The target is ribonuclease VapC from Myxococcota.

Target sequence: MSYLLDTCVVSEPTKPRPSAAVLAWLRSVDPDALHVSVITIGELERGIERLPDGARRRALRGWLEQLRGEATSRLLPVTDAVATEWGRLMAAAERRGAVLPVMDALIGATAIVHGLTVVTRNTSDIGRTGAAMLDPWHGA

Starting minibinder: SEARKQVLKYVKELSEDPEERFYSLFYLSPLVYFFMHDEELFQELFEKFDDVFERYGNEEKEEFYKKIKANR

Predicted complex (target, then binder):
């Protein structure tokens, strides 16, 4: 079983009081089965850039650099196939009158194209894509 | 491993600013432990950041270490 980690899962261990269930799940899974989208890297970058200049921001920058290095072979780009699937998901949501945030749709499209399970707390929005999901806050 | 070498290089070149070193340890140790599953590197980080723990003493070092490991 291979996974695509949503941003909330990747960032959870950086929190002062991370979820024990999420941490236990991360320890239970082979690191080689964990994938990250370039979209998640971008969201993390945005979050770090919004912080006040200082030691914490610089340390998080270093953390992101090390995360990127660790995940290099499992870092998934937005390819032509992913963008095509994204367009299909967005149009389908529009036809249903449903709100599907762009970033969630890109994560779902990536997972669908690569046959991955999305690991996320946000099962409502990701669920609208039809991608397989796992919520480690409640399933560890 | 390439990721292990990158972490060690980053730590070696890291600023001497105590606050930055504290946050770096706080963020890198869970990465090493929970994403990389590299317990040897995890222990090595604690050695390389011994200066961070001089401010807090051994009890606080053990509590920080337990916090990370207790969530496995």
């Amino acid at each position: 079983m291979s996974y695509l980690l949503d941003t909330c899962v990747v960032s959870e261990p950086t929190k002062p009081r991370p979820s024990a269930a999420v941490l236990a799940w991360l320890r239970s899974v082979d690191p080689d089965a964990l994938h990250v989208s370039v979209i998640t890297i971008g969201e993390l970058e945005r979050g770090i850039e919004r912080l006040p200049d200082g030691a914490r921001r610089r340390a998080l920058r270093g953390w992101l650099e090390q995360l990127r290095g660790e995940a290099t072979s499992r870092l998934l780009p937005v390819t032509d196939a992913v963008a095509t699937e994204w367009g299909r998901l967005m149009a389908a949501a529009e036809r249903r009158g449903a709100v599907l945030p762009v970033m969630d749709a890109l994560i779902g499209a990536t997972a669908i194209v690569h046959g991955l399970t999305v690991v996320t707390r946000n099962t409502s929005d990701i669920g609208r894509t039809g991608a397989a999901m796992l919520d480690p806050w409640h399933g560890a | 491993s390439e990721a292990r070498k990158q972490v060690l290089k980053y730590v070696k070149e890291l600023s001497e600013d105590p606050e930055e070193r504290f946050y770096s340890l706080f963020y890198l140790s869970p990465l090493v432990y929970f994403f990389m599953h590299d317990e040897e590197l995890f222990q090595e980080l604690f050695e390389k950041f011994d200066d961070v723990f001089e401010r807090y003493g051994n009890e606080e070092k053990e509590e920080f270490y337990k916090k990370i490991k207790a969530n496995r």

Every structure and binding change here is a computer prediction, not a laboratory measurement.

We begin with binder Glu20 to Asp and Ser24 to Lys. Glu20 lies against target Ala55 and forms a salt bridge with Arg58, while Ser24 grazes Ala59. Once these edits are introduced, the predicted interaction weakens sharply. No reliable pose emerges, but Asp may be too short, or Lys unwelcome near the target's arginines.

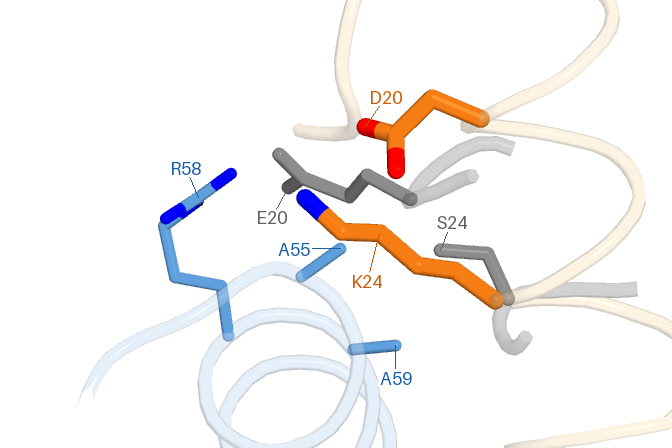
Glu20 to Asp and Ser24 to Lys, overlaid on the earlier pose near target Ala55, Arg58 and Ala59, with old side chains gray, new ones orange and target residues blue. Each close-up shows one of several predicted models, with close polar atoms joined by dashes; the text counts only contacts that most of the models share.

Still on the binder's second helix, take Tyr23 to Trp and Tyr27 to Leu. Tyr23 rests on target Ala55 and Arg56, and Tyr27 on Thr14, Arg56, Ala59, Leu60 and Trp63. The pair appears inconsequential for predicted binding. Trp keeps its partners and Leu loses only Arg56, so other sizeable nonpolar groups can apparently serve.

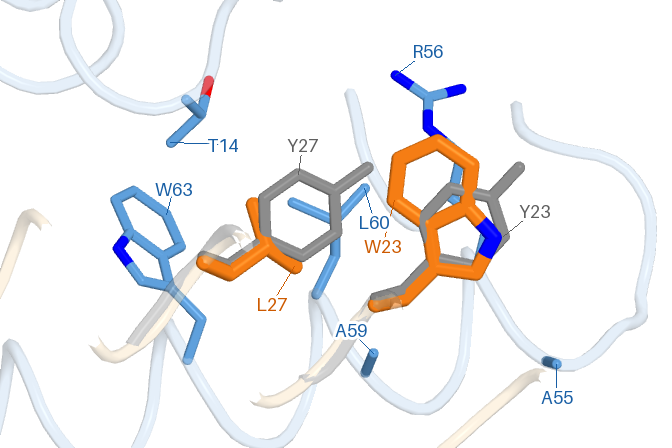
Tyr23 to Trp and Tyr27 to Leu, with target Thr14, Ala55, Arg56 and Trp63.

Now Tyr23 to Trp comes with Phe35 to Ile, replacing a ring nestled among target Val10, Pro13 and Leu26. This variant's modelled grip is no tighter or looser than before. Trp touches only Arg56 and Ile only Leu26, which suggests some slack at both sites.

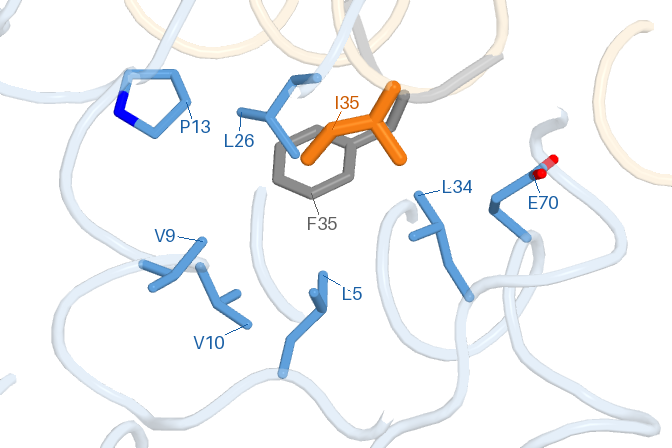
Phe35 to Ile, with target Val10, Pro13 and Leu26.

Next come Tyr27 to Ile, at the patch around target Trp63, and Lys67 to Val, where the binder's fourth helix hydrogen-bonds to the target's Pro16 backbone. Bearing these substitutions, the binder is predicted to bind far less strongly. Ile keeps the contacts Leu made, Val meets target Leu23, and binder Asp17 loses its salt bridge to Arg58. Ile's branching may suit the helix poorly, but the contacts do not explain so large a drop.

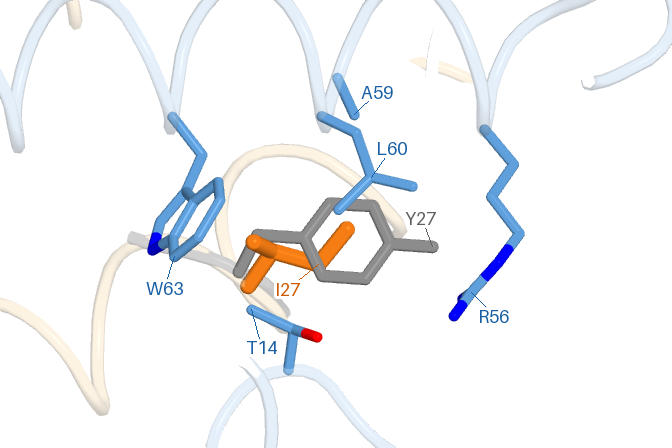
Tyr27 to Ile, with target Thr14, Arg56, Leu60 and Trp63.

Consider Glu19 to Lys and Glu20 to Arg. Both glutamates touch target Ala55, and Glu20 pairs with Arg58. The variant shows a large predicted loss of affinity. It has no dependable pose, plausibly because the new positive charges face an arginine-rich helix. The starting design remains the running best.

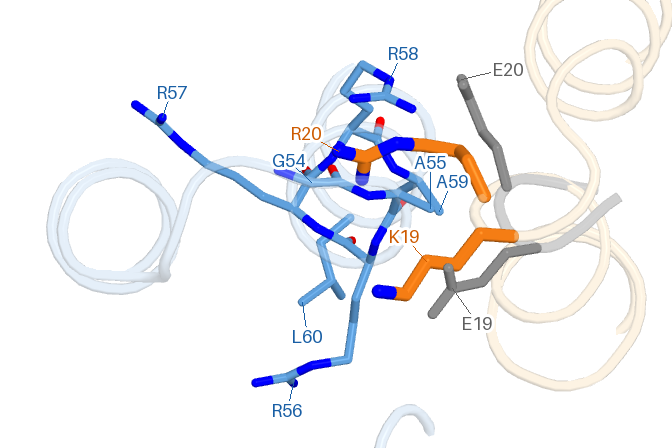
Glu19 to Lys and Glu20 to Arg, overlaid on the earlier pose near target Ala55, Arg56 and Arg58.

Then we have Ser15 to Pro, at a loop position with no lasting target contact, and Pro30 to Val, in the second helix against target Pro13. This form of the binder is predicted to grip more tightly, and it becomes the running best. Val still touches Pro13, Pro15 makes no steady contact, and some contacts elsewhere disappear, including binder Asp17's salt bridge. Perhaps proline stiffens the loop while valine regularizes the helix, though we cannot separate the two.

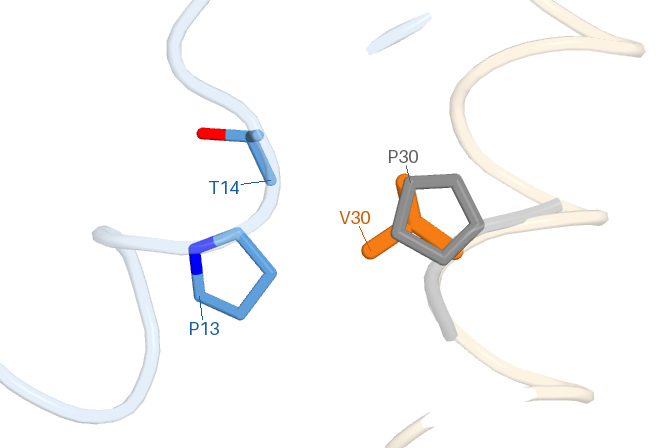
Pro30 to Val, with target Pro13 and Thr14.

On that background we make Tyr23 to Phe, beside target Ala55 and Arg56, and Val30 to Ile, against Pro13. With these in place, the computed interaction persists essentially unaltered. Phe keeps Arg56 and Ile keeps Pro13, so the tyrosine hydroxyl seems dispensable.

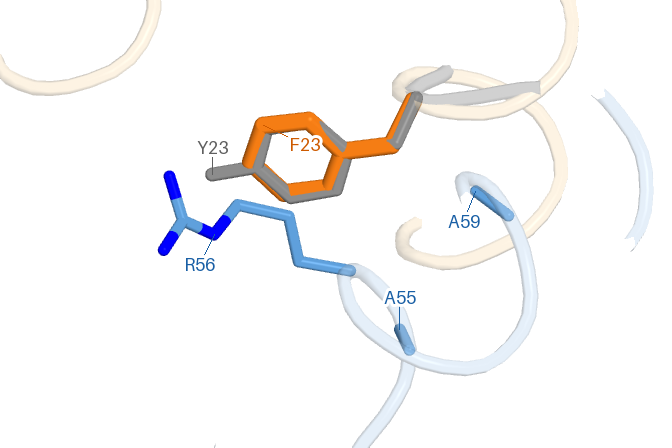
Tyr23 to Phe, with target Ala55, Arg56 and Ala59.

Turn to Tyr10 to Glu and Leu31 to Gln. From the first helix, Tyr10 covers target Gly62 and Gln66, while Leu31 meets Gln66 and Leu67. These edits appear detrimental to predicted binding. Glu only brushes Gln66, and binder Leu28 and Met36 lose their packing. Gln hydrogen-bonds to target Trp63 and Glu70, which probably cannot repay the lost nonpolar contact.

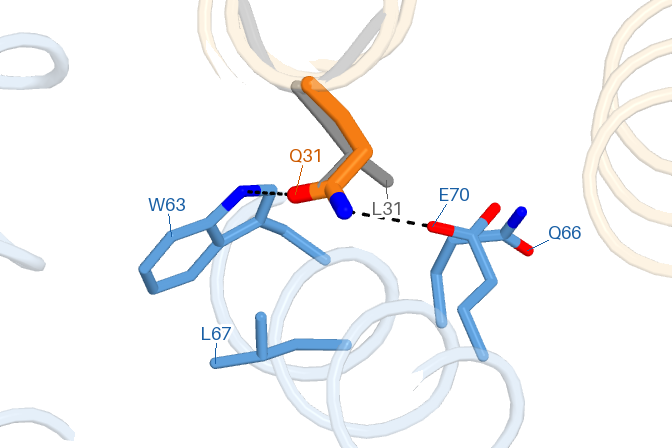
Leu31 to Gln, with target Trp63, Gln66, Leu67 and Glu70.

Now take Tyr23 to Gln, removing the ring at target Ala55 and Arg56, and His37 to Val. His37, in a binder loop, hydrogen-bonds to the target's Leu26 backbone and touches Arg27 and Pro31. The modelled grip is much looser than before. Gln hardly reaches the target, and Val retains only Pro31. Losing either the aromatic surface or the hydrogen bond could be responsible.

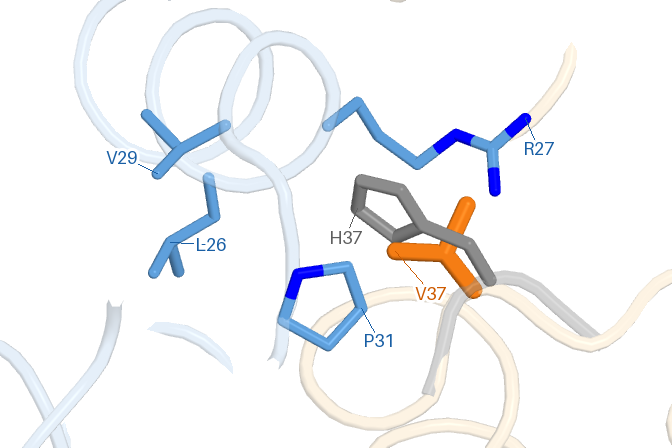
His37 to Val, with target Leu26, Arg27 and Pro31.

We follow with Glu20 to Ile, at the salt bridge to target Arg58, and Phe64 to Tyr, where the fourth helix rests on target Pro16. So substituted, the binder is expected to bind more strongly, making this the running best. Ile lies against Ala55 and Arg58, and Tyr stays on Pro16. Either edit may supply the gain, but the salt bridge is evidently optional, perhaps because arginine's long stem offers a nonpolar surface.

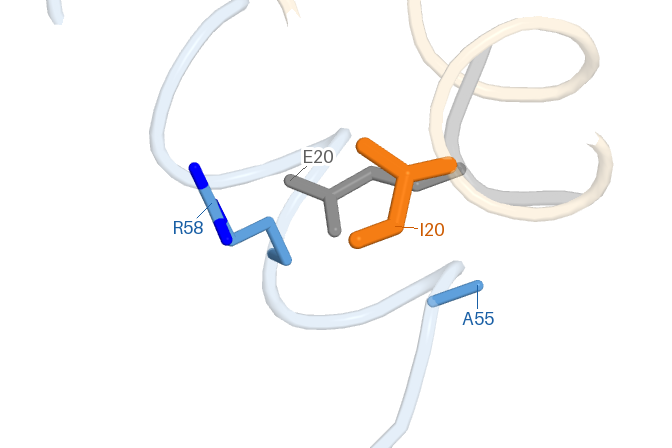
Glu20 to Ile, with target Ala55 and Arg58.

Next are Glu19 to Asp and Ala70 to Ser. Glu19 now just skims target Ala55, and Ala70 has no persistent partner. Predicted affinity is on a par with the running best. Neither replacement engages the target further, as we might expect at the rim of an interface.

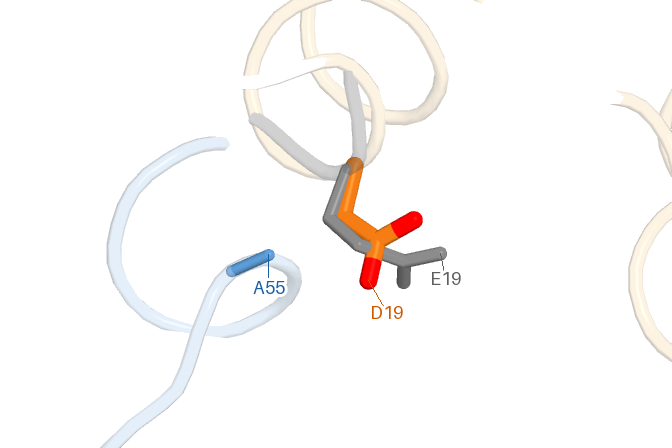
Glu19 to Asp, with target Ala55.

Consider Tyr27 to Ala with Leu31 to Phe. Tyr27 fills its patch and now hydrogen-bonds to target Arg56, while Leu31 sits on Gln66 and Leu67. This form grips less tightly in the prediction. Ala reaches only Trp63. Phe adds Glu70, but binder Met36 loses that contact and Val7 loses its hydrogen bond to Gln66. The emptied patch is a likely cause, though Phe may also crowd its neighbours.

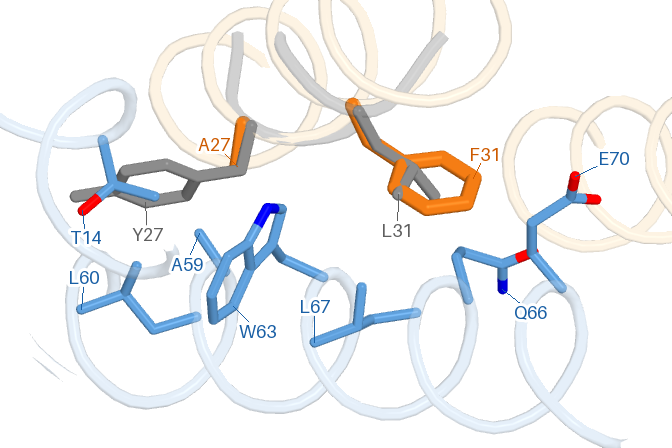
Tyr27 to Ala and Leu31 to Phe, with target Leu60, Trp63, Gln66 and Glu70.

Then come Ser24 to Phe, barely in reach of target Ala59, and Phe35 to Tyr, among Val10, Pro13 and Leu26. Once both are introduced, the modelled interaction weakens. Yet Phe24 meets Arg58 and Ala59, and Tyr35 gains Leu34, Leu67 and a hydrogen bond to the Val10 backbone. Added bulk or a buried hydroxyl may shift the fit, since binder Val7 again loses its hydrogen bond.

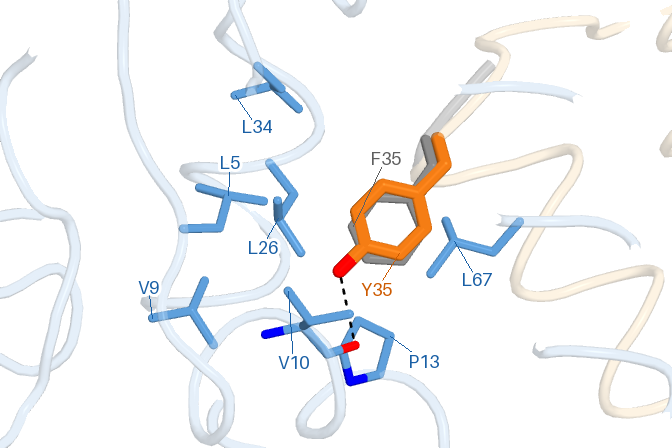
Phe35 to Tyr, with target Val10, Pro13, Leu26, Leu34 and Leu67.

In that same pocket we try Phe35 to Leu, together with Met36 to Arg, next to target Glu70. The edits appear to make little difference to computed binding. Leu touches only Leu26, while Arg forms a salt bridge with Glu70 and hydrogen-bonds to the Gln66 backbone. The effects may cancel, or both may be small.

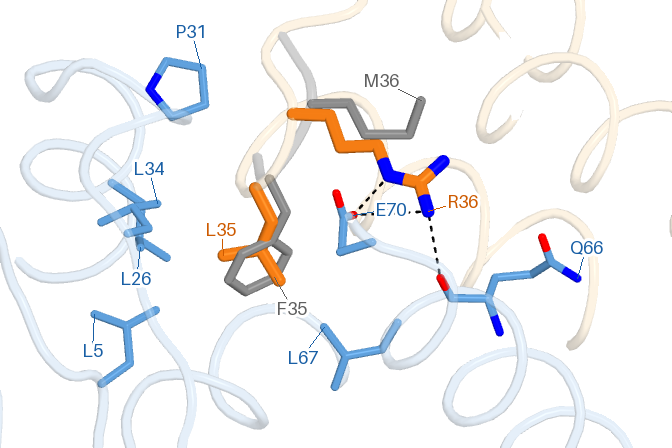
Phe35 to Leu and Met36 to Arg, with target Leu26, Gln66 and Glu70.

Now we make Tyr33 to Phe and Phe34 to Gln. Tyr33 holds target Arg27 through packing and a backbone hydrogen bond, and Phe34 spans Leu23, Leu26 and Arg27. The predicted grip is about as tight as before. Phe33 preserves both interactions, and Gln trades Leu26 for Pro13, suggesting that position 34 needs no ring.

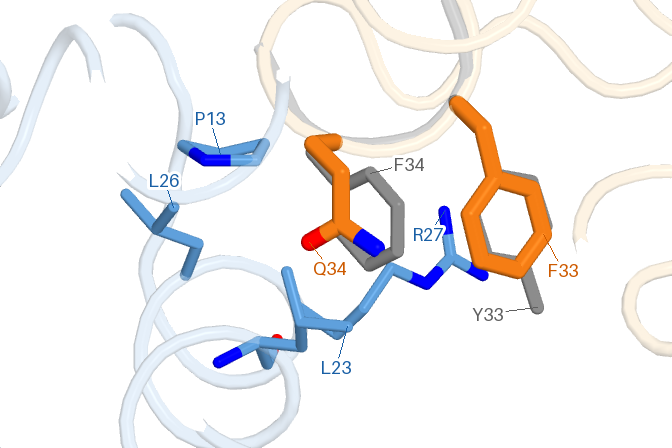
Tyr33 to Phe and Phe34 to Gln, with target Pro13, Leu23, Leu26 and Arg27.

Take His37 to Lys with Lys67 to Val. His37 bonds to the target's Leu26 backbone, while Lys67 now bonds to the backbones of Pro13 and Lys15 and touches Pro18. With these substitutions, predicted binding strength is roughly unchanged. Lys37 finds the backbones of Arg27 and Val29, apparently taking over the histidine's role. Val67 keeps only Pro18, so Lys67's hydrogen bonds seem expendable here.

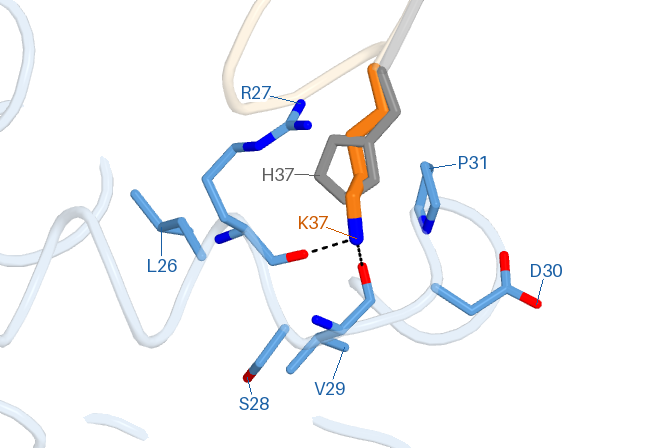
His37 to Lys, with target Leu26, Arg27, Val29 and Pro31.

The overall best design carries Ser15 to Pro, Glu20 to Ile, Pro30 to Val and Phe64 to Tyr. Its interface is confidently predicted, with binder Pro15 now touching target Arg58.

Final sequence: SEARKQVLKYVKELPEDPEIRFYSLFYLSVLVYFFMHDEELFQELFEKFDDVFERYGNEEKEEYYKKIKANR

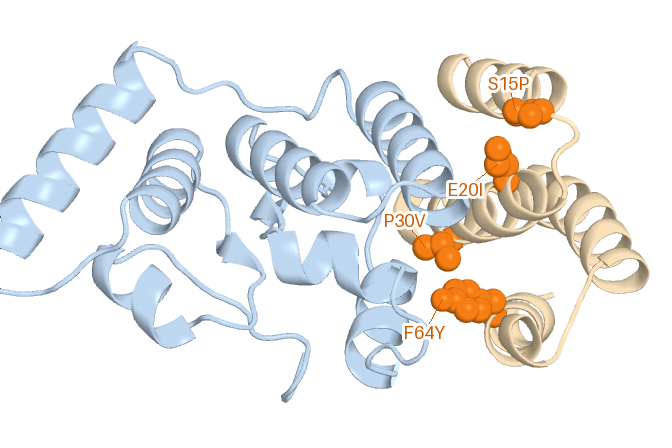
The final complex, with the target pale blue, the binder pale orange and the changed side chains as orange spheres.

So what does this target want? The predictions favor nonpolar coverage, mostly from the binder's second helix: an aromatic at 23 against target Arg56, Tyr or Leu at 27 over Leu60 and Trp63, and Leu31 with Tyr10 around Gln66. They favor Ile at 20, Val or Ile at 30, Phe, Leu or Ile at 35, and a hydrogen-bond donor at 37, with Pro15 and Tyr64 in support.

Because the edits came in pairs, individual blame is uncertain. Still, the predictions argue against positive charge near target Arg56 and Arg58, large residues at binder position 24, Ala or Ile at 27, Tyr at 35, and polar replacements at 10, 23 and 31.